# Substitutions in a minibinder against yeast Ste50

The target was the Ste50 protein of Saccharomyces cerevisiae.

Target sequence: GSHMNNEDFSQWSVDDVITWCISTLEVEETDPLCQRLRENDIVGDLLPELCLQDCQDLCDGDLNKAIKFKILINKMRDSKLEWKD

Starting binder: EDYVRRRLRELADAIGDPELVARVFGNPRKLRAFRMILAAMRSPAFREIDGPDDFADLLRDELGVDAEELRGNEKVKAAIARAYEEERERAQ

In silico complex, binder last:
């Protein structure tokens, strides 16, 4: 339809998650974040369950990237909730 | 530690939750998360893009605070703004 509710982030594969990270965090596919997402099989359904410590671990201890990552996850989730009212 | 406790008391007062400080300091995961959120508030990367809702969502997820009590709460917005202004003063 006019928006991605039927294919929301909960249906994302690891590759979809990585593509989203590349676009929104402006990282390259070779970035440690992308490698760790693949290593840990972080699919879209798991994104909301990542706590800040998990995000920092995925980002190899880069606090700024980890916080930005978590904020983007929260915005994605809240945007979906806002639209599904 | 004294800085972290002070900021947490400000938040507790803003939302009217007198037990928040004890709950966070009694839970190492929550304390660690709160320290990370404070560090983000101090980061130059977030001063231009941060909004009260972004940090309210982090606080909800990590500390278990009611998001409705955070969103639109002028006392919480003021506490966040004070943290940012202290970072500007320190950067000078």
């Amino acid at each position: 339809g006019s928006h991605m509710n039927n294919e929301d982030f909960s249906q994302w594969s690891v590759d979809d998650v990585i593509t989203w990270c590349i676009s929104t965090l402006e990282v390259e596919e070779t970035d440690p974040l992308c490698q760790r997402l693949r290593e840990n099989d972080i699919v879209g359904d798991l994104l909301p369950e990542l706590c800040l410590q998990d995000c920092q671990d995925l980002c190899d201890g880069d606090l700024n990237k980890a916080i930005k990552f978590k904020i983007l996850i929260n915005k994605m989730r809240d945007s979906k909730l806002e639209w599904k009212d | 530690e004294d800085y972290v406790r002070r900021r947490l008391r400000e938040l507790a007062d803003a939302i009217g939750d007198p037990e928040l400080v004890a709950r966070v300091f009694g839970n190492p995961r929550k304390l660690r998360a709160f320290r990370m959120i404070l560090a983000a508030m101090r980061s130059p990367a977030f001063r231009e893009i941060d909004g009260p809702d972004d940090f309210a969502d982090l606080l909800r997820d990590e500390l278990g605070v009611d998001a409705e009590e955070l969103r639109g709460n002028e006392k919480v917005k003021a506490a966040i703004a004070r943290a940012y202004e202290e970072e500007r003063e320190r950067a000078q």

All structures and binding effects described here were predicted by computation, not measured in a laboratory.

## 1. R32K + E62H

Predicted binding was weaker for R32K + E62H than for the starting template. Binder Glu62, in helix 5, had rested against target Leu52 and hydrogen-bonded to its backbone, while Arg32, in helix 3, only grazed target Gln53. The mutant could not be placed reliably on the target, leaving its contacts unknown.

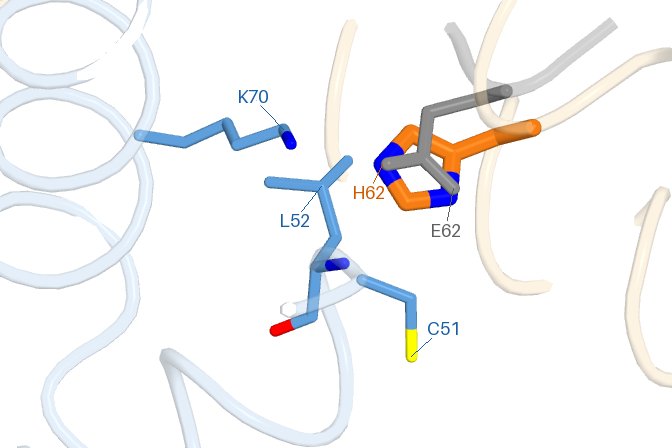
E62H near target Cys51, Leu52 and Lys70, with the old side chain gray, the new one orange and target residues blue. These views use one predicted model apiece and draw its polar contacts as dashes; the text follows the consensus of the predictions, so the two can differ.

## 2. A39L + E62R

A39L + E62R was predicted to be deleterious. Binder Ala39, in helix 3, had only brushed target Leu63. No dependable binding mode emerged, but arginine cannot accept a backbone hydrogen bond as glutamate can, which may have mattered at position 62.

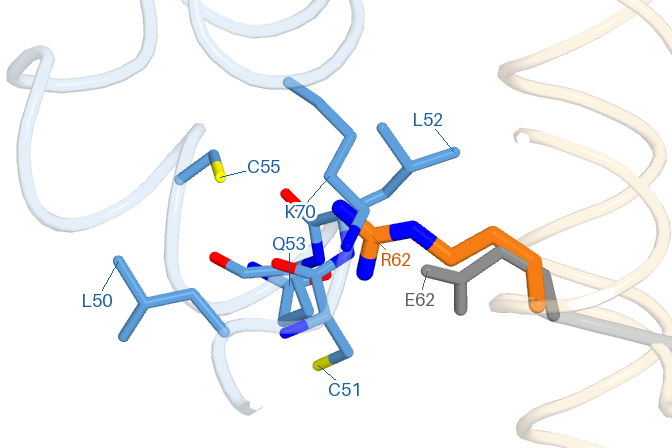
E62R laid onto the template's pose, near target Leu52, Gln53 and Lys70.

## 3. D61E + E69A

D61E + E69A was predicted to be neutral, and the template stayed. In binder helix 5, Glu61 kept the aspartate's salt bridges to target Lys70 and Arg77 but lost its packing against Lys70 and hydrogen bond to Asn74. Binder Arg71 also lost its bridge to target Asp78. Position 69, in helix 6, made no lasting contact.

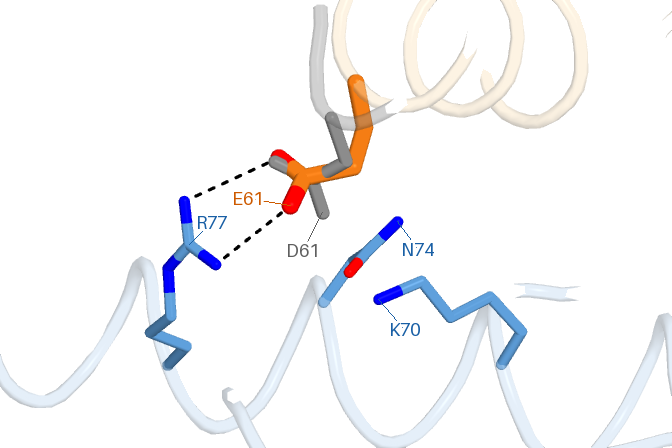
D61E with target Lys70, Asn74 and Arg77.

## 4. D54L + E62R

Predicted affinity decreased with D54L + E62R. Binder Asp54, in helix 5, had lain against target Ile71 and formed a salt bridge with Lys75, which leucine cannot do. With Glu62 also replaced and the mutant's placement uncertain, the two effects could not be separated.

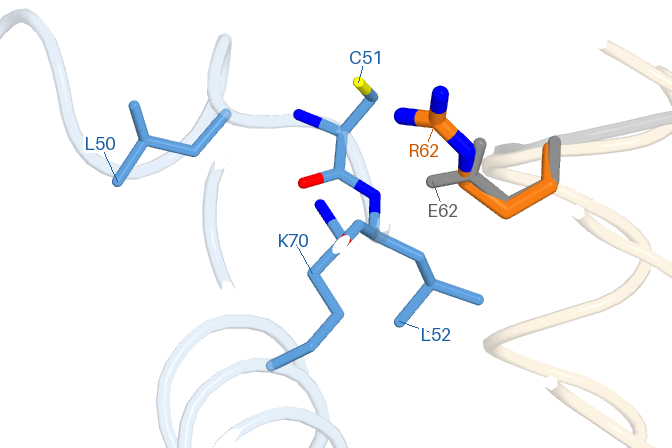
E62R laid onto the template's pose, near target Cys51, Leu52 and Lys70.

## 5. D57E + D61Q + A79V

D57E + D61Q + A79V was predicted to stabilize the complex greatly and became the template. In binder helix 5, Asp57 had sat near the like-charged target Asp78. The longer Glu57 paired with target Arg77 instead and stayed against Asn74. Gln61 kept the hydrogen bond to Asn74 but gave up the bridges to Lys70 and Arg77, and binder Arg60 lost its bridge to Asp78. Val79, in helix 7, made no stable contact. Relieved repulsion may have helped, though no substitution was isolated.

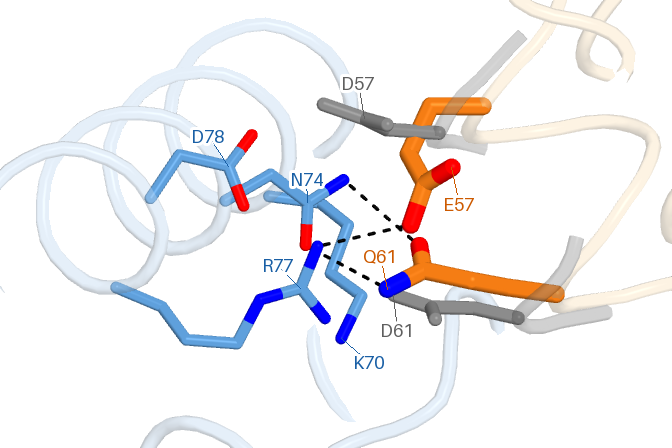
D57E and D61Q with target Lys70, Asn74, Arg77 and Asp78.

## 6. F46L + D50F

Predicted binding was stronger with F46L + D50F, and both were carried forward. In a binder loop, Asp50 had touched only target Ile71, whereas Phe50 lay across Lys68, Ile71, Leu72 and Lys75. Aliphatic residues and lysine stems plausibly suited an aromatic ring better than a carboxylate. Leu46, in helix 4, retained target Asn64 and Ile67 but released Lys68, which binder Ile49 picked up. Binder Arg32 gained a hydrogen bond to target Gln53.

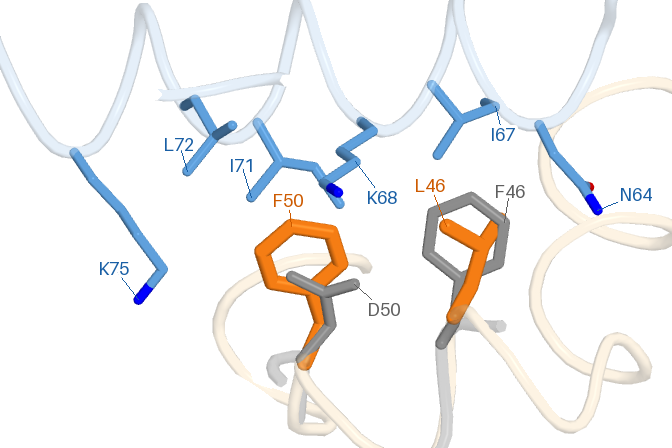
F46L and D50F with target Asn64, Ile67, Lys68, Ile71, Leu72 and Lys75.

## 7. R29K + E62F

R29K + E62F was predicted to be damaging. Binder Phe62 kept neither the packing nor the backbone hydrogen bond at target Leu52. Lys29, in helix 3, lost only a marginal touch on target Cys51, making position 62 the likelier cause.

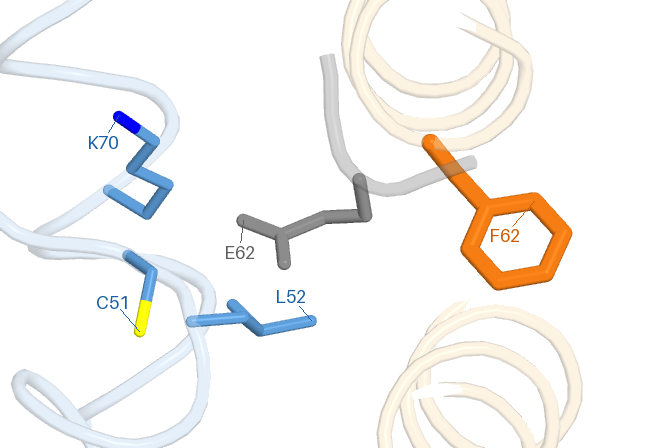
E62F with target Cys51, Leu52 and Lys70.

## 8. F50Y + D54S

Predicted affinity decreased sharply with F50Y + D54S. Binder Tyr50 reached target Lys68 and Ile71 but no longer Leu72 or Lys75, perhaps because its hydroxyl suited the nonpolar patch poorly. Ser54 stayed against Ile71 without the Lys75 salt bridge. Binder Ile49 and Phe55 also disengaged from Lys68 and Ile71, respectively.

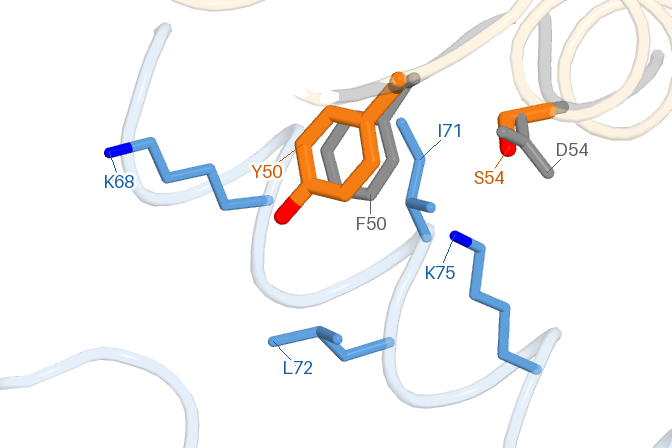
F50Y and D54S with target Lys68, Ile71, Leu72 and Lys75.

## 9. L46I + D54E + E62F

L46I + D54E + E62F was predicted to destabilize the complex severely. The binder's substitutions added beta-branching beside target Asn64 and Ile67, lengthened the acid facing Lys75 and removed the hydrogen bond to Leu52. The modelled arrangement was too uncertain to explain the loss.

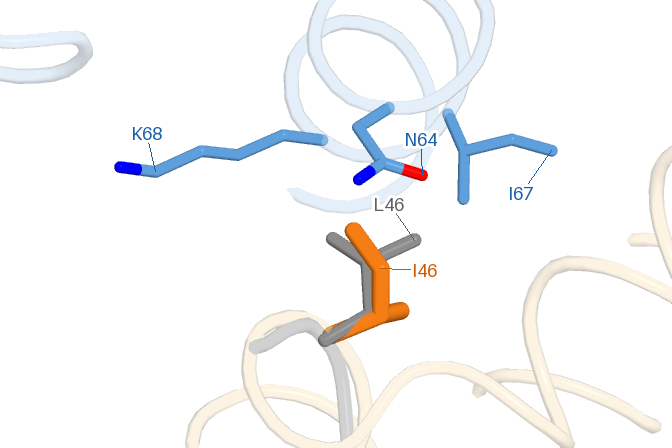
L46I laid onto the template's pose, with target Asn64, Ile67 and Lys68.

## 10. A22E + F50G + Q61D

Predicted binding was much weaker for A22E + F50G + Q61D. Binder Gly50, lacking a side chain, abandoned the patch around target Ile71 and Leu72. Asp61 hydrogen-bonded to target Asn74 and regained the Arg77 bridge, while position 22, in helix 2, stayed off the interface. The missing ring was the likeliest cause, though reverting position 61 may have contributed.

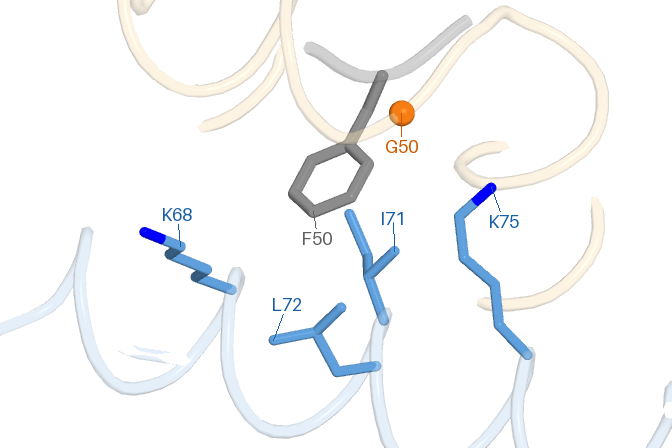
F50G with target Lys68, Ile71, Leu72 and Lys75.

## 11. I49W + Q61W

I49W + Q61W was predicted to be deleterious. In binder helix 4, Trp49 kept target Lys68 and also reached Glu26. Trp61 leaned on target Arg77 but lost the Asn74 hydrogen bond, suggesting that bulk was a poor exchange for this polar contact.

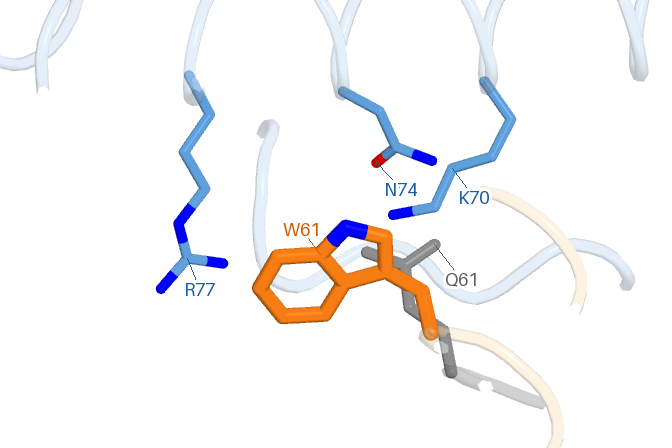
Q61W with target Lys70, Asn74 and Arg77.

## 12. A45E + I49L + L70F

Predicted affinity increased with A45E + I49L + L70F, which became the template. In binder helix 4, Leu49 met target Lys68 as isoleucine had, Glu45 newly skimmed Asn64, and Leu46 gained contact with Lys68. Phe70, in helix 6, stayed clear of the target. These small shifts did not clearly explain the gain.

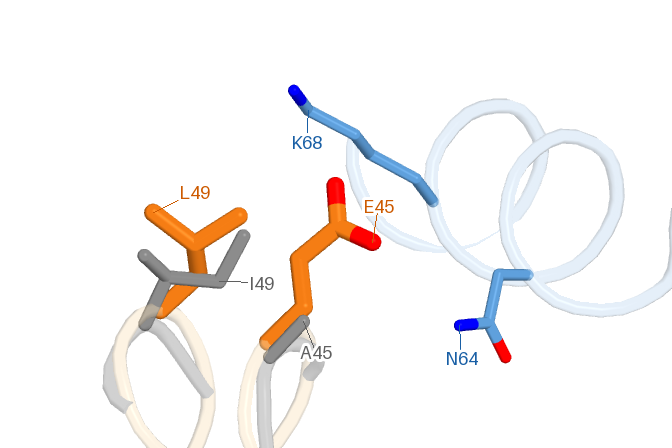
I49L and A45E with target Asn64 and Lys68.

## 13. R32Q + Y84W

R32Q + Y84W was predicted to be advantageous and was adopted. Binder Gln32 lost the arginine's hydrogen bonds to target Gln53 and Gln56, and position 84, in helix 7, made no persistent contact with either side chain. Binder Leu58 gained target Leu52, while Leu46 released Lys68. The contacts left the improvement largely unexplained.

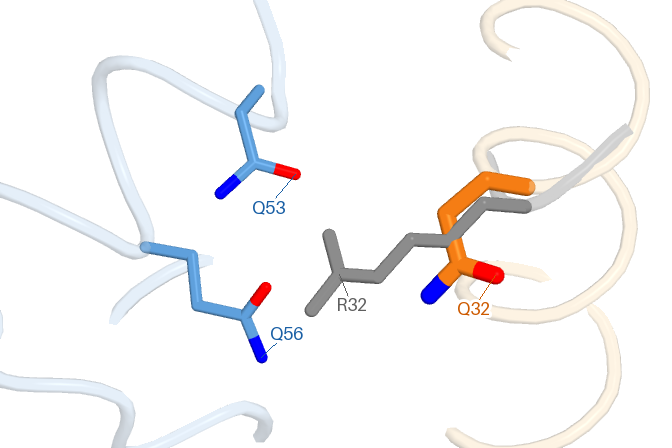
R32Q with target Gln53 and Gln56.

## 14. L46K + E57P

L46K + E57P was predicted to be highly damaging. Binder Lys46 still lay against target Asn64 and Ile67, adding a hydrogen bond to Asn64, and Glu45 bridged to target Lys68. However, binder Met36, Ile37 and Ser43 lost target Gln56, Leu52 and Asn64, respectively. Glu57 had by then only brushed target Asn74, and Pro57 grazed Asn74 and Asp78. Proline may have distorted helix 5, or the charge near Ile67 may have been costly.

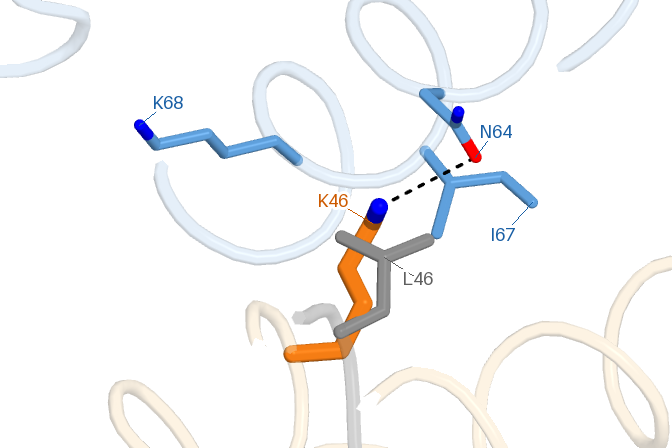
L46K with target Asn64, Ile67 and Lys68.

## 15. A33R + L46F + E62M

Predicted binding was far weaker with A33R + L46F + E62M. In binder helix 3, Ala33 had skimmed target Leu52, whereas Arg33 pressed against Leu52, Gln53 and Leu63 and hydrogen-bonded to Gln56. Phe46 added target Lys68. Yet Met62 lost the backbone hydrogen bond and scarcely reached Leu52, binder Met36 lost Leu52 and Gln56, and Ile37 shifted from Leu52 to Ile67. The new contacts apparently did not repay the disruption around Leu52.

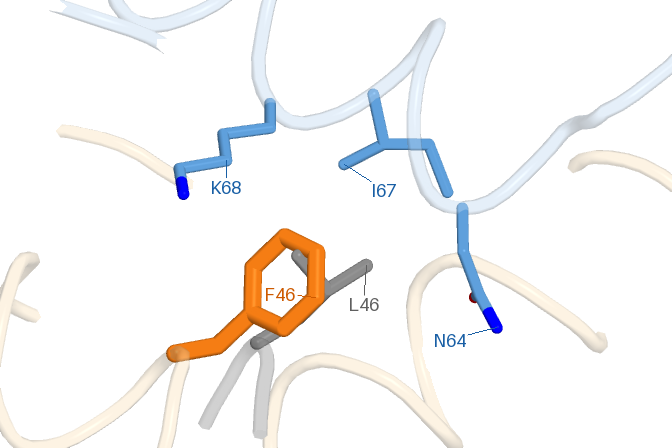
L46F with target Asn64, Ile67 and Lys68.

## 16. L58M + E62Q

Predicted affinity decreased steeply with L58M + E62Q. In binder helix 5, Met58 kept target Ile67, Lys70 and Ile71 but lost Leu52. Gln62 stayed against Leu52 without the backbone hydrogen bond, suggesting that an amide could not replace the carboxylate. New contacts from binder Glu45 and Leu46 to target Lys68 did not compensate.

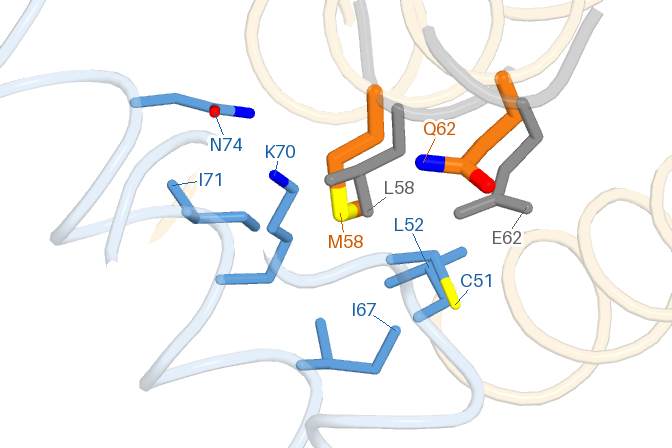
L58M and E62Q with target Cys51, Leu52, Ile67, Lys70, Ile71 and Asn74.

## The final design and what Ste50 favored

Mutant 13 was the best overall, with a confidently modelled interface and much stronger predicted binding than the start. It carried R32Q + A45E + F46L + I49L + D50F + D57E + D61Q + L70F + A79V + Y84W.

Final binder: EDYVRRRLRELADAIGDPELVARVFGNPRKLQAFRMILAAMRSPELRELFGPDDFAELLRQELGVDAEEFRGNEKVKAVIARAWEEERERAQ

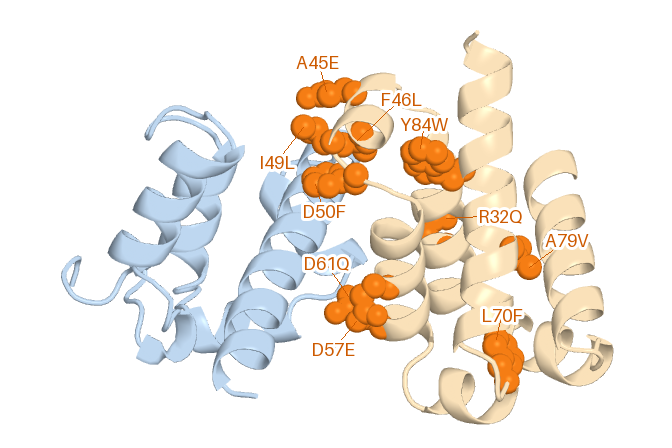
The final complex, with the target pale blue, the binder pale orange and side chains differing from the start as orange spheres.

The predictions favored nonpolar side chains over the target's hydrophobic surface. Binder Met36 and Ile37 covered target Leu52, Ala40 and Leu46 met Ile67, Leu49 met Lys68, Phe55 met Ile71, and Leu58 spanned Leu52, Ile67, Lys70 and Ile71. Binder position 50 did best with phenylalanine across target Lys68, Ile71, Leu72 and Lys75.

They also favored specific polar partners: binder Glu62 for the target's Leu52 backbone, Asp54 for Lys75, Ser43 for Asn64 and Gln61 for Asn74. Every mutant replacing Glu62 or Asp54 had weaker predicted binding, although each carried other substitutions.

With the same caveat, the predictions argued against glycine or tyrosine at binder position 50, tryptophan at 61, proline in helix 5, and new contacts gained at the expense of those around target Leu52.